The target is the molybdenum cofactor carrier protein from Verrucomicrobiales.

Target sequence: MKRLKVVGVMGCGHQGHEEFSLPLGRMLARLEVHLLTGGGSGVMQSVSEGFHSVAERPGLVLGILPGSHGNGSPVPPEGYPNKYVELVIRTHLPDRGEDGVSILSRNAINITTSDAVIILPGGSGTASEAKLAREFDKPVIGFGGGGSLLNINQAESLAEVEQFLRAAL

Starting binder sequence: SLSEEELANAPLTEESFREFLKIIPEIIKDFLDLRAKRKKKFGPNAPPLVVDIVGGKFKMKVIPN

Co-folded model of the target and the binder:
């Protein structure tokens, strides 16, 4: 069986930005791709909801979760996984490490697992993921203004996101 | 390359991290291969499949629902 490509979607953990995330999730679900998020709330949940809502989708909703801070336990923080994640990969790792860019972090795993990365609006955690995508030479694009302060190329429509994915994947 | 047991017990280094990342695509493929069987057994909204990848020892564990 052919390996499907993995599209990572990053964004705010507290707000869903559903104007962008729901239609993005639905569009991705029609492609031969898996959706990967950090498995939490906010954008991670709403893009997963959009993806999950499409019947007969080729790919899966994936989540690679951080552990609770501490002694190497893979028990996830409150709010993880959201209810739309189909394959839950629990790690013991912090979400971003000491400087937010540690290669020994859950975010580094999400980025390295992704074949392309889409950045939705978010805060410092999302900025860290965008920086990691650049460091690992992953194709990366912003949508809904995500990553614009980091000079990441911006898609102005879902059609432009899909065009980016066709070139990148 | 390291065996599964050796990966489960390996210290967390950049080298062991890269070996760990080789496992993730295999987990995803294995679950995709199981999706039709799980949908038949559990219905269209089968419970999630949970996999632990634990600590500075690359221990892979499947936790049934």
């Amino acid at each position: 069986m052919k390996r499907l490509k993995v599209v990572g979607v990053m964004g705010c953990g507290h707000q869903g930005h559903e104007e962008f995330s729901l239609p993005l999730g639905r569009m991705l679900a029609r492609l031969e791709v898996h959706l990967l998020t950090g498995g939490g709330s906010g954008v991670m949940q709403s893009v997963s909801e959009g993806f999950h809502s499409v019947a007969e989708r080729p790919g899966l909703v994936l989540g690679i979760l951080p552990g609770s801070h501490g002694n190497g336990s893979p028990v996830p923080p409150e709010g993880y996984p959201n209810k739309y994640v189909e394959l839950v990969i629990r790690t013991h790792l912090p979400d971003r490490g000491e400087d937010g860019v540690s290669i020994l972090s859950r975010n580094a795993i999400n980025i390295t697992t992704s074949d392309a990365v889409i950045i939705l609006p978010g805060g410092s955690g999302t900025a860290s993921e965008a920086k990691l995508a650049r460091e690992f030479d992953k194709p990366v694009i912003g949508f809904g203004g995500g990553g614009s302060l980091l000079n990441i190329n911006q898609a102005e429509s879902l059609a432009e996101v899909e065009q980016f994915l066709r070139a990148a994947l | 390359s390291l065996s599964e047991e050796e990966l489960a017990n390996a210290p967390l280094t950049e080298e062991s991290f890269r070996e760990f990342l080789k496992i993730i695509p295999e987990i995803i493929k294995d679950f995709l291969d199981l999706r039709a069987k799980r949908k038949k057994k559990f219905g269209p909204n089968a419970p999630p499949l949970v996999v632990d990848i634990v600590g500075g020892k690359f221990k892979m564990k499947v936790i049934p629902n």

All structures and binding effects are computational predictions, and none comes from experimental measurement.

## Trial 1: A8D

A8D in the binder leaves predicted affinity essentially unchanged. Neither side chain makes a steady target contact from this first-helix position. The starting binder remains the parent sequence, the best design so far and the basis for the next substitution.

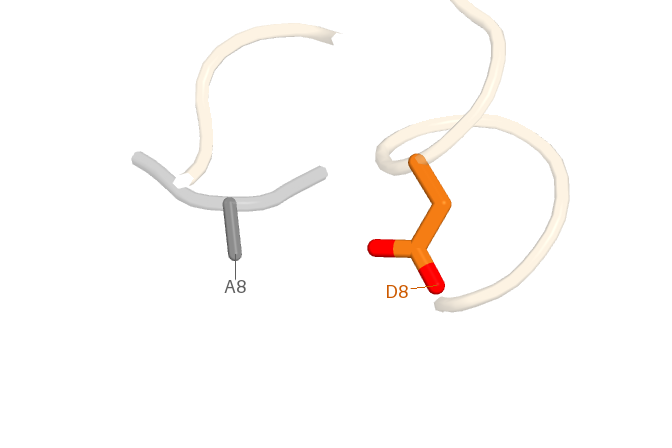
A8D with the old binder overlaid on the new pose and no target residue in range; close-ups show old side chains in gray, new ones in orange and target residues in blue. The close-ups each come from a single predicted structure, whose polar contacts are dashed; the description keeps to bonds found in a majority of the models.

## Trial 2: E14V+L21I

E14V+L21I scores level with the parent sequence and is not kept. In the binder's second helix, valine retains the contact of E14 with target I103. L21 rests against target I109 and T112, whereas isoleucine only grazes T112, at no apparent net cost to the pair.

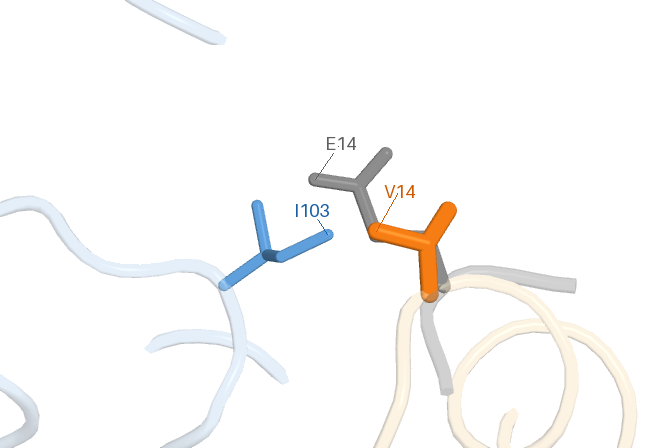
E14V beside target I103.

## Trial 3: L12N+F17Y

Predicted binding is about the same with L12N+F17Y, so the parent sequence stands. Binder loop residue L12 lies against target H92, L93 and L104, while the polar asparagine only brushes the two leucines. Tyrosine preserves the contacts of F17 with target I103, L104 and I109 but loses A108.

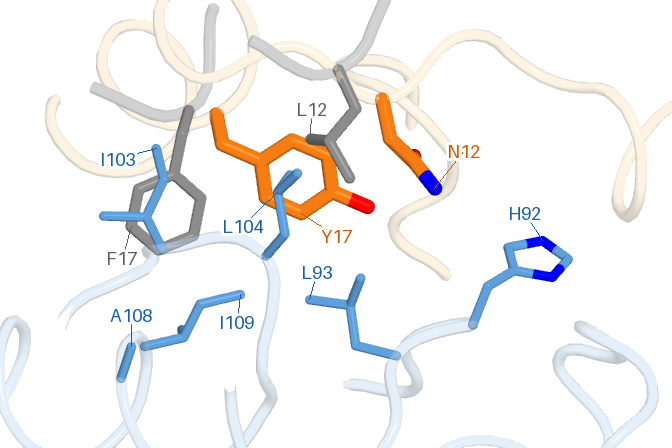
L12N+F17Y with target H92, L93, I103, L104, A108 and I109.

## Trial 4: L7E

The calculation neither favors nor disfavors L7E, and the parent sequence is retained. This first-helix position has no steady target contact before or after. Binder A10 gains a backbone hydrogen bond to target H92, without evident benefit.

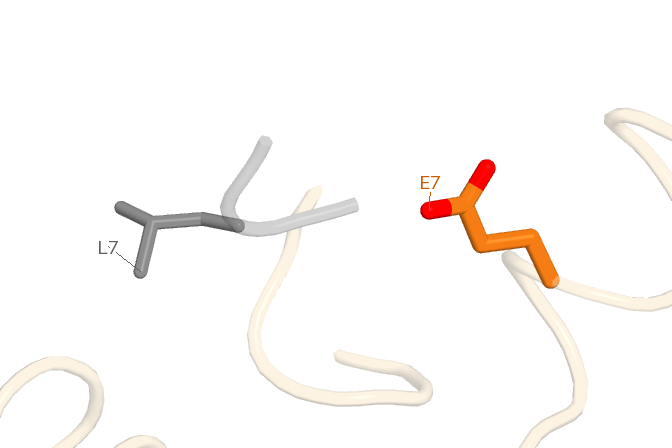
L7E with the old binder overlaid on the new pose and no target residue close enough to draw.

## Trial 5: F17T+L49F

F17T+L49F has little effect on predicted affinity and is set aside. Threonine still reaches target I103, L104 and I109, though not A108. In the binder's strand, F49 keeps the contact of L49 with target L87 and its backbone hydrogen bonds to target E86 and V88, which need no particular side chain.

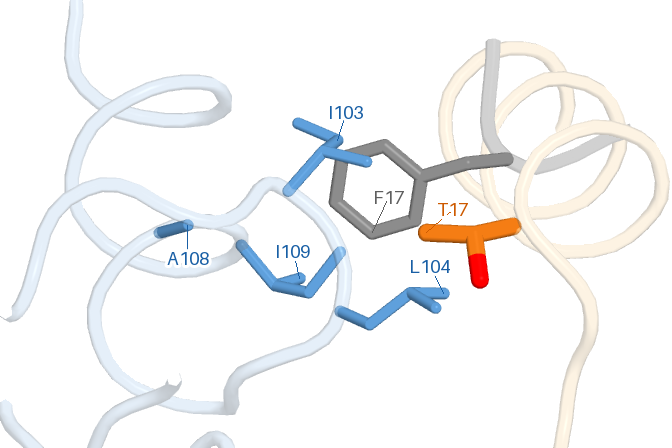
F17T with target I103, L104, A108 and I109.

## Trial 6: R35M

Predicted affinity rises sharply with R35M, and the variant becomes the parent sequence. From the second helix, binder R35 hydrogen-bonds to the backbone of target R57, P58 and G59 and touches L60, but also brings its positive charge close to R57. Methionine keeps only the L60 contact. Its uncharged side chain suits that leucine and probably relieves repulsion that outweighed the hydrogen bonds.

The pose also shifts, which may contribute. Binder R18 gains a contact with target I103 and a salt bridge to E135, and binder L21 reaches target A108. Binder F20, I27 and I28 lose their contacts with target I109, L87 and H34, respectively.

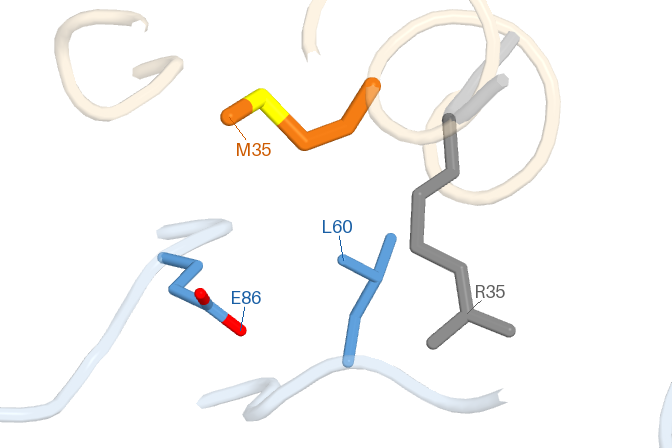
R35M near target L60 and E86, with the old binder overlaid on the new pose.

## Trial 7: L32F

L32F is disfavored by the calculation and is discarded. In the second helix, binder L32 sits against target H34, L60, L62 and L87, and phenylalanine adds V6. However, binder P25 loses target T112, and binder I28 loses target L62 and I89. The larger ring may hold the neighboring helical turns away from the surface.

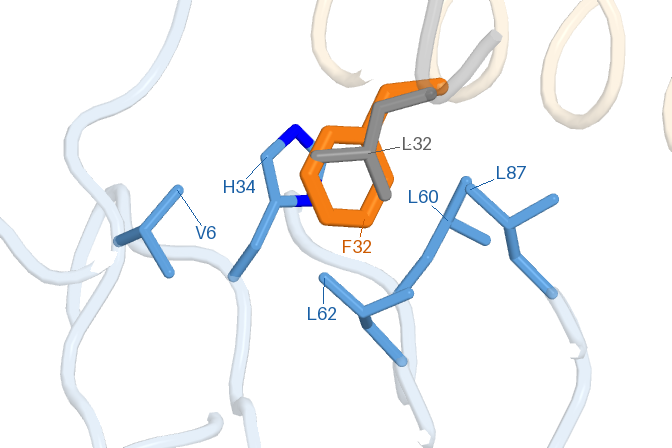
L32F among target V6, H34, L60, L62 and L87.

## Trial 8: D30Q

With D30Q, the binder is about as likely to bind, by the model, and the parent sequence stays. The salt bridge from binder D30 to target R3 gives way to a glancing contact from neutral glutamine, suggesting that this charge pair contributes little.

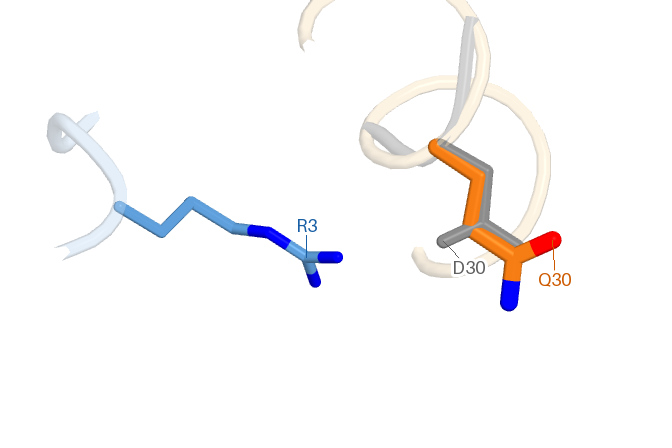
D30Q beside target R3.

## Trial 9: F31K

F31K scores on a par with the parent sequence and is not adopted. Both side chains contact target L87 from the second helix. The hydrocarbon portion of lysine can plausibly stand in for the ring.

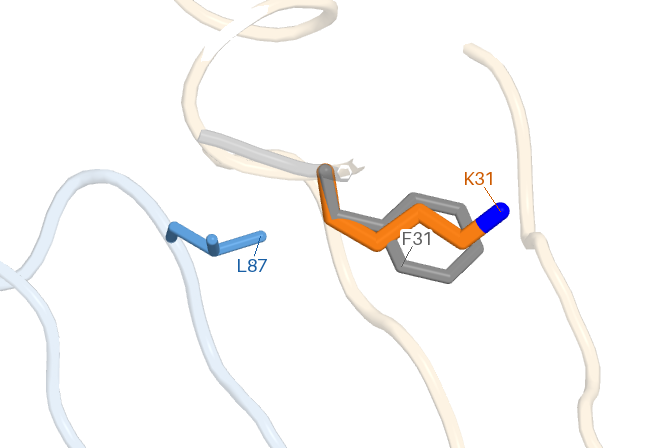
F31K beside target L87.

## Trial 10: L21F+I24L

Predicted affinity holds steady with L21F+I24L, leaving the parent sequence in place. Phenylalanine keeps the contacts of L21 with target A108, I109, T112 and F136 and adds I103, while position 24 still meets target I109. The added contact may be offset by losses elsewhere: binder R18 no longer pairs with target E135, and binder I28 leaves target I89.

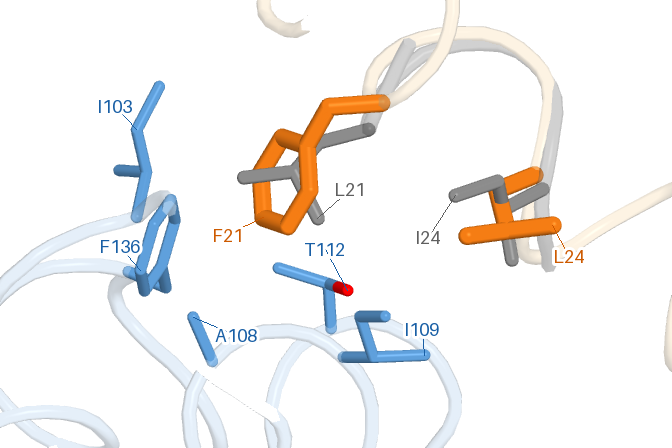
L21F+I24L with target I103, A108, I109, T112 and F136.

## Trial 11: P25S+P48R

Predicted binding is weaker with P25S+P48R, and the pair is dropped. Serine keeps the helical contacts of P25 with target T112 and T113 and adds hydrogen bonds to both. In the binder's loop, P48 skims target V85 and E86, whereas arginine lies against V88. Binder F17 and I24 both lose target I109, and binder D33 loses its salt bridge to target R3. These losses may outweigh the new bonds, but neither substitution can be singled out.

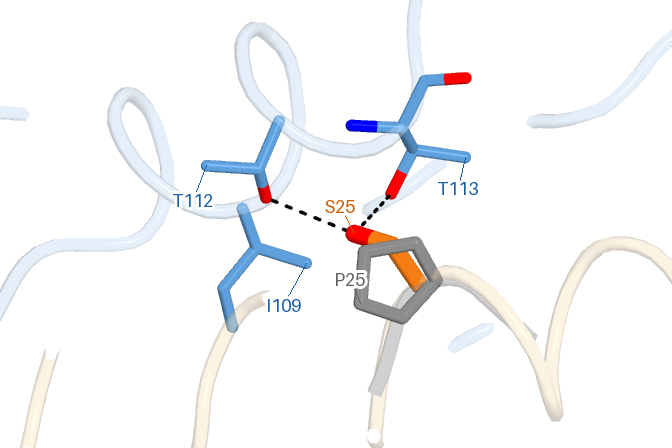
P25S with target I109, T112 and T113.

## Trial 12: L7E+G55M

L7E+G55M scores far above the parent sequence and replaces it. At the end of the binder's strand, G55 makes only faint contact with target H92. M55 forms a backbone hydrogen bond to H92 and lies against both H92 and L93, supplying nonpolar surface that glycine lacks. Binder V54, F17 and I28 also gain contacts with target H92, A108 and I64, respectively.

Binder E7 has no steady target contact, and L7E alone was neutral in an earlier parent sequence. G55M is therefore the likelier source of the gain, although it is not tested alone.

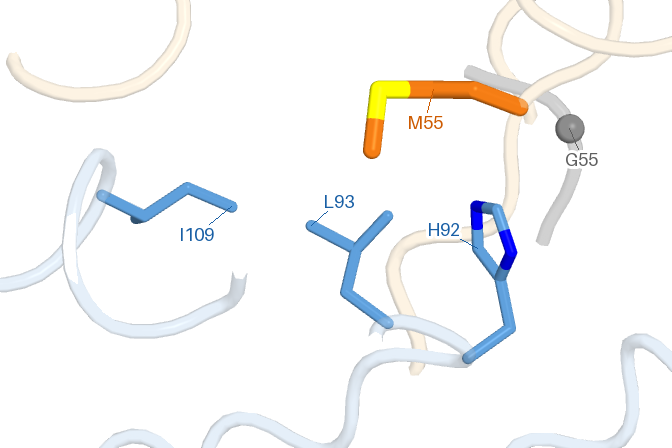
G55M with target H92, L93 and I109.

## Trial 13: M35R

With the reversion M35R, predicted affinity falls steeply, so M35 is retained. Arginine keeps the target L60 contact and restores the hydrogen bonds to the backbone of target R57, P58 and G59, along with the like-charge approach to R57. The pose shifts again, separating binder F17 from target L93 and L104, and binder R18 from target I103. This mirrors trial 6 and supports the inference that arginine's charge is poorly placed here.

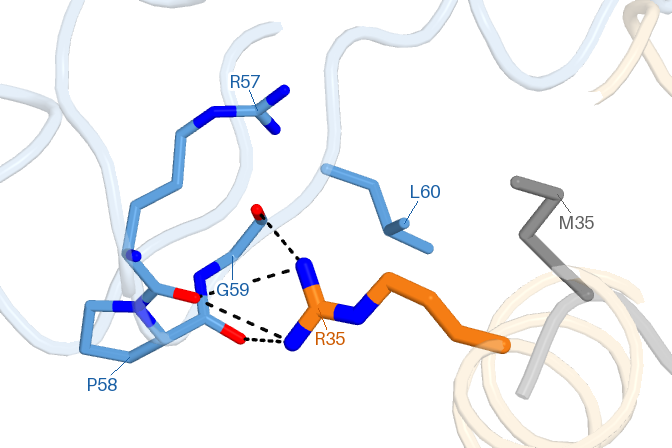
M35R with target R57, P58, G59 and L60, and the old binder overlaid on the new pose.

## Trial 14: D52Y

D52Y makes no appreciable difference to predicted binding and is not carried forward. Tyrosine keeps this strand position against target P74 and R90 but gives up the salt bridge to R90, and binder V54 loses target P74. The charge pair appears dispensable, perhaps because the ring compensates.

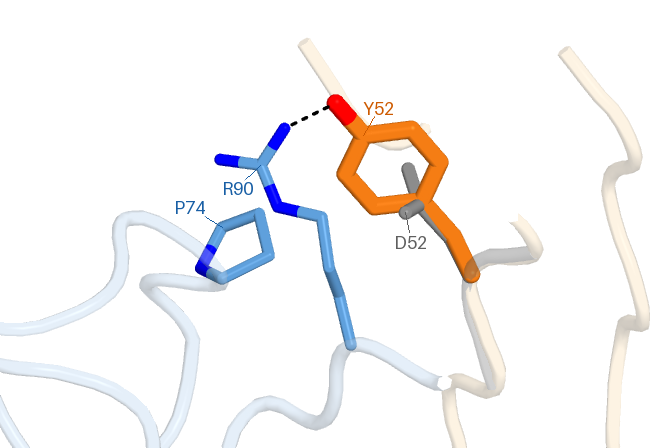
D52Y with target P74 and R90.

## Trial 15: L21M

The L21M variant is much less likely to bind, by the model, and the parent sequence is kept. Methionine retains target A108, I109 and T112 but loses F136, while binder F17 loses target A108. A flexible, unbranched chain may fit this site less snugly than leucine or phenylalanine. Lost contacts do not fully explain the drop, since isoleucine made fewer still and was tolerated alongside E14V in the earlier pose.

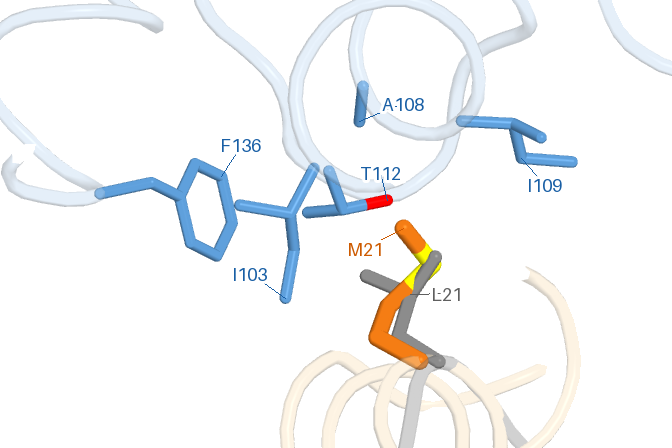
L21M with target I103, A108, I109, T112 and F136.

## Trial 16: E5D

Predicted affinity is about the same with E5D, and the parent sequence is unchanged. Neither acidic side chain makes steady contact with the target from the first helix.

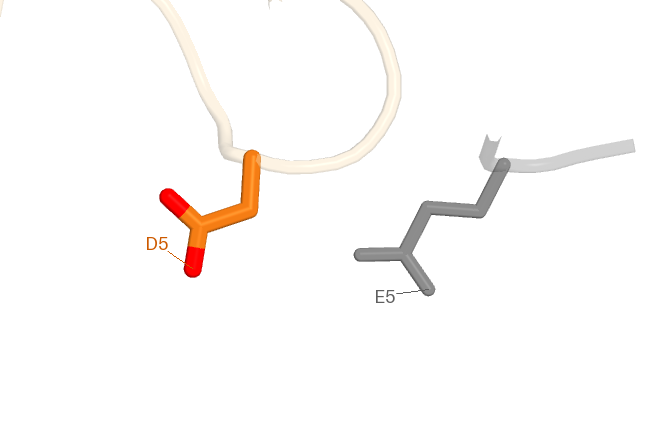
E5D with the old binder overlaid on the new pose and no target residue near enough to draw.

## Final design and interface requirements

The best design carries L7E+R35M+G55M. Its predicted binding is much stronger than that of the starting binder, and its interface is modelled with confidence.

Final binder sequence: SLSEEEEANAPLTEESFREFLKIIPEIIKDFLDLMAKRKKKFGPNAPPLVVDIVMGKFKMKVIPN

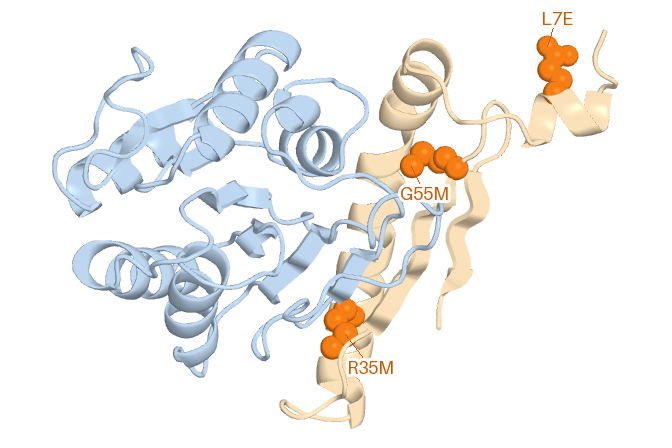
The final complex, with the target in pale blue, the binder in pale orange and side chains that differ from the start as orange spheres.

The predictions favor a binder that combines strand pairing with a largely nonpolar helical face. Binder L49, V51 and I53 form backbone hydrogen bonds along target E86, V88 and R90, and methionine at binder position 55 extends this contact to target H92 and L93. On the helix, binder F17 and L21 cover the target patch formed by I103, L104, A108, I109, T112 and F136, while binder I28 and L32 meet the surface around target L62. Binder position 35 is best served by uncharged methionine against target L60.

Leucine is the supported choice at binder positions 21 and 32. Position 17 tolerates tyrosine or threonine in the combinations tried, position 31 accepts lysine, and the salt bridges from positions 30 and 52 appear optional. The first-helix substitutions make little difference when tried alone. The calculations argue against arginine at binder position 35, close to target R57, and against methionine at 21, phenylalanine at 32 and the P25S+P48R pair.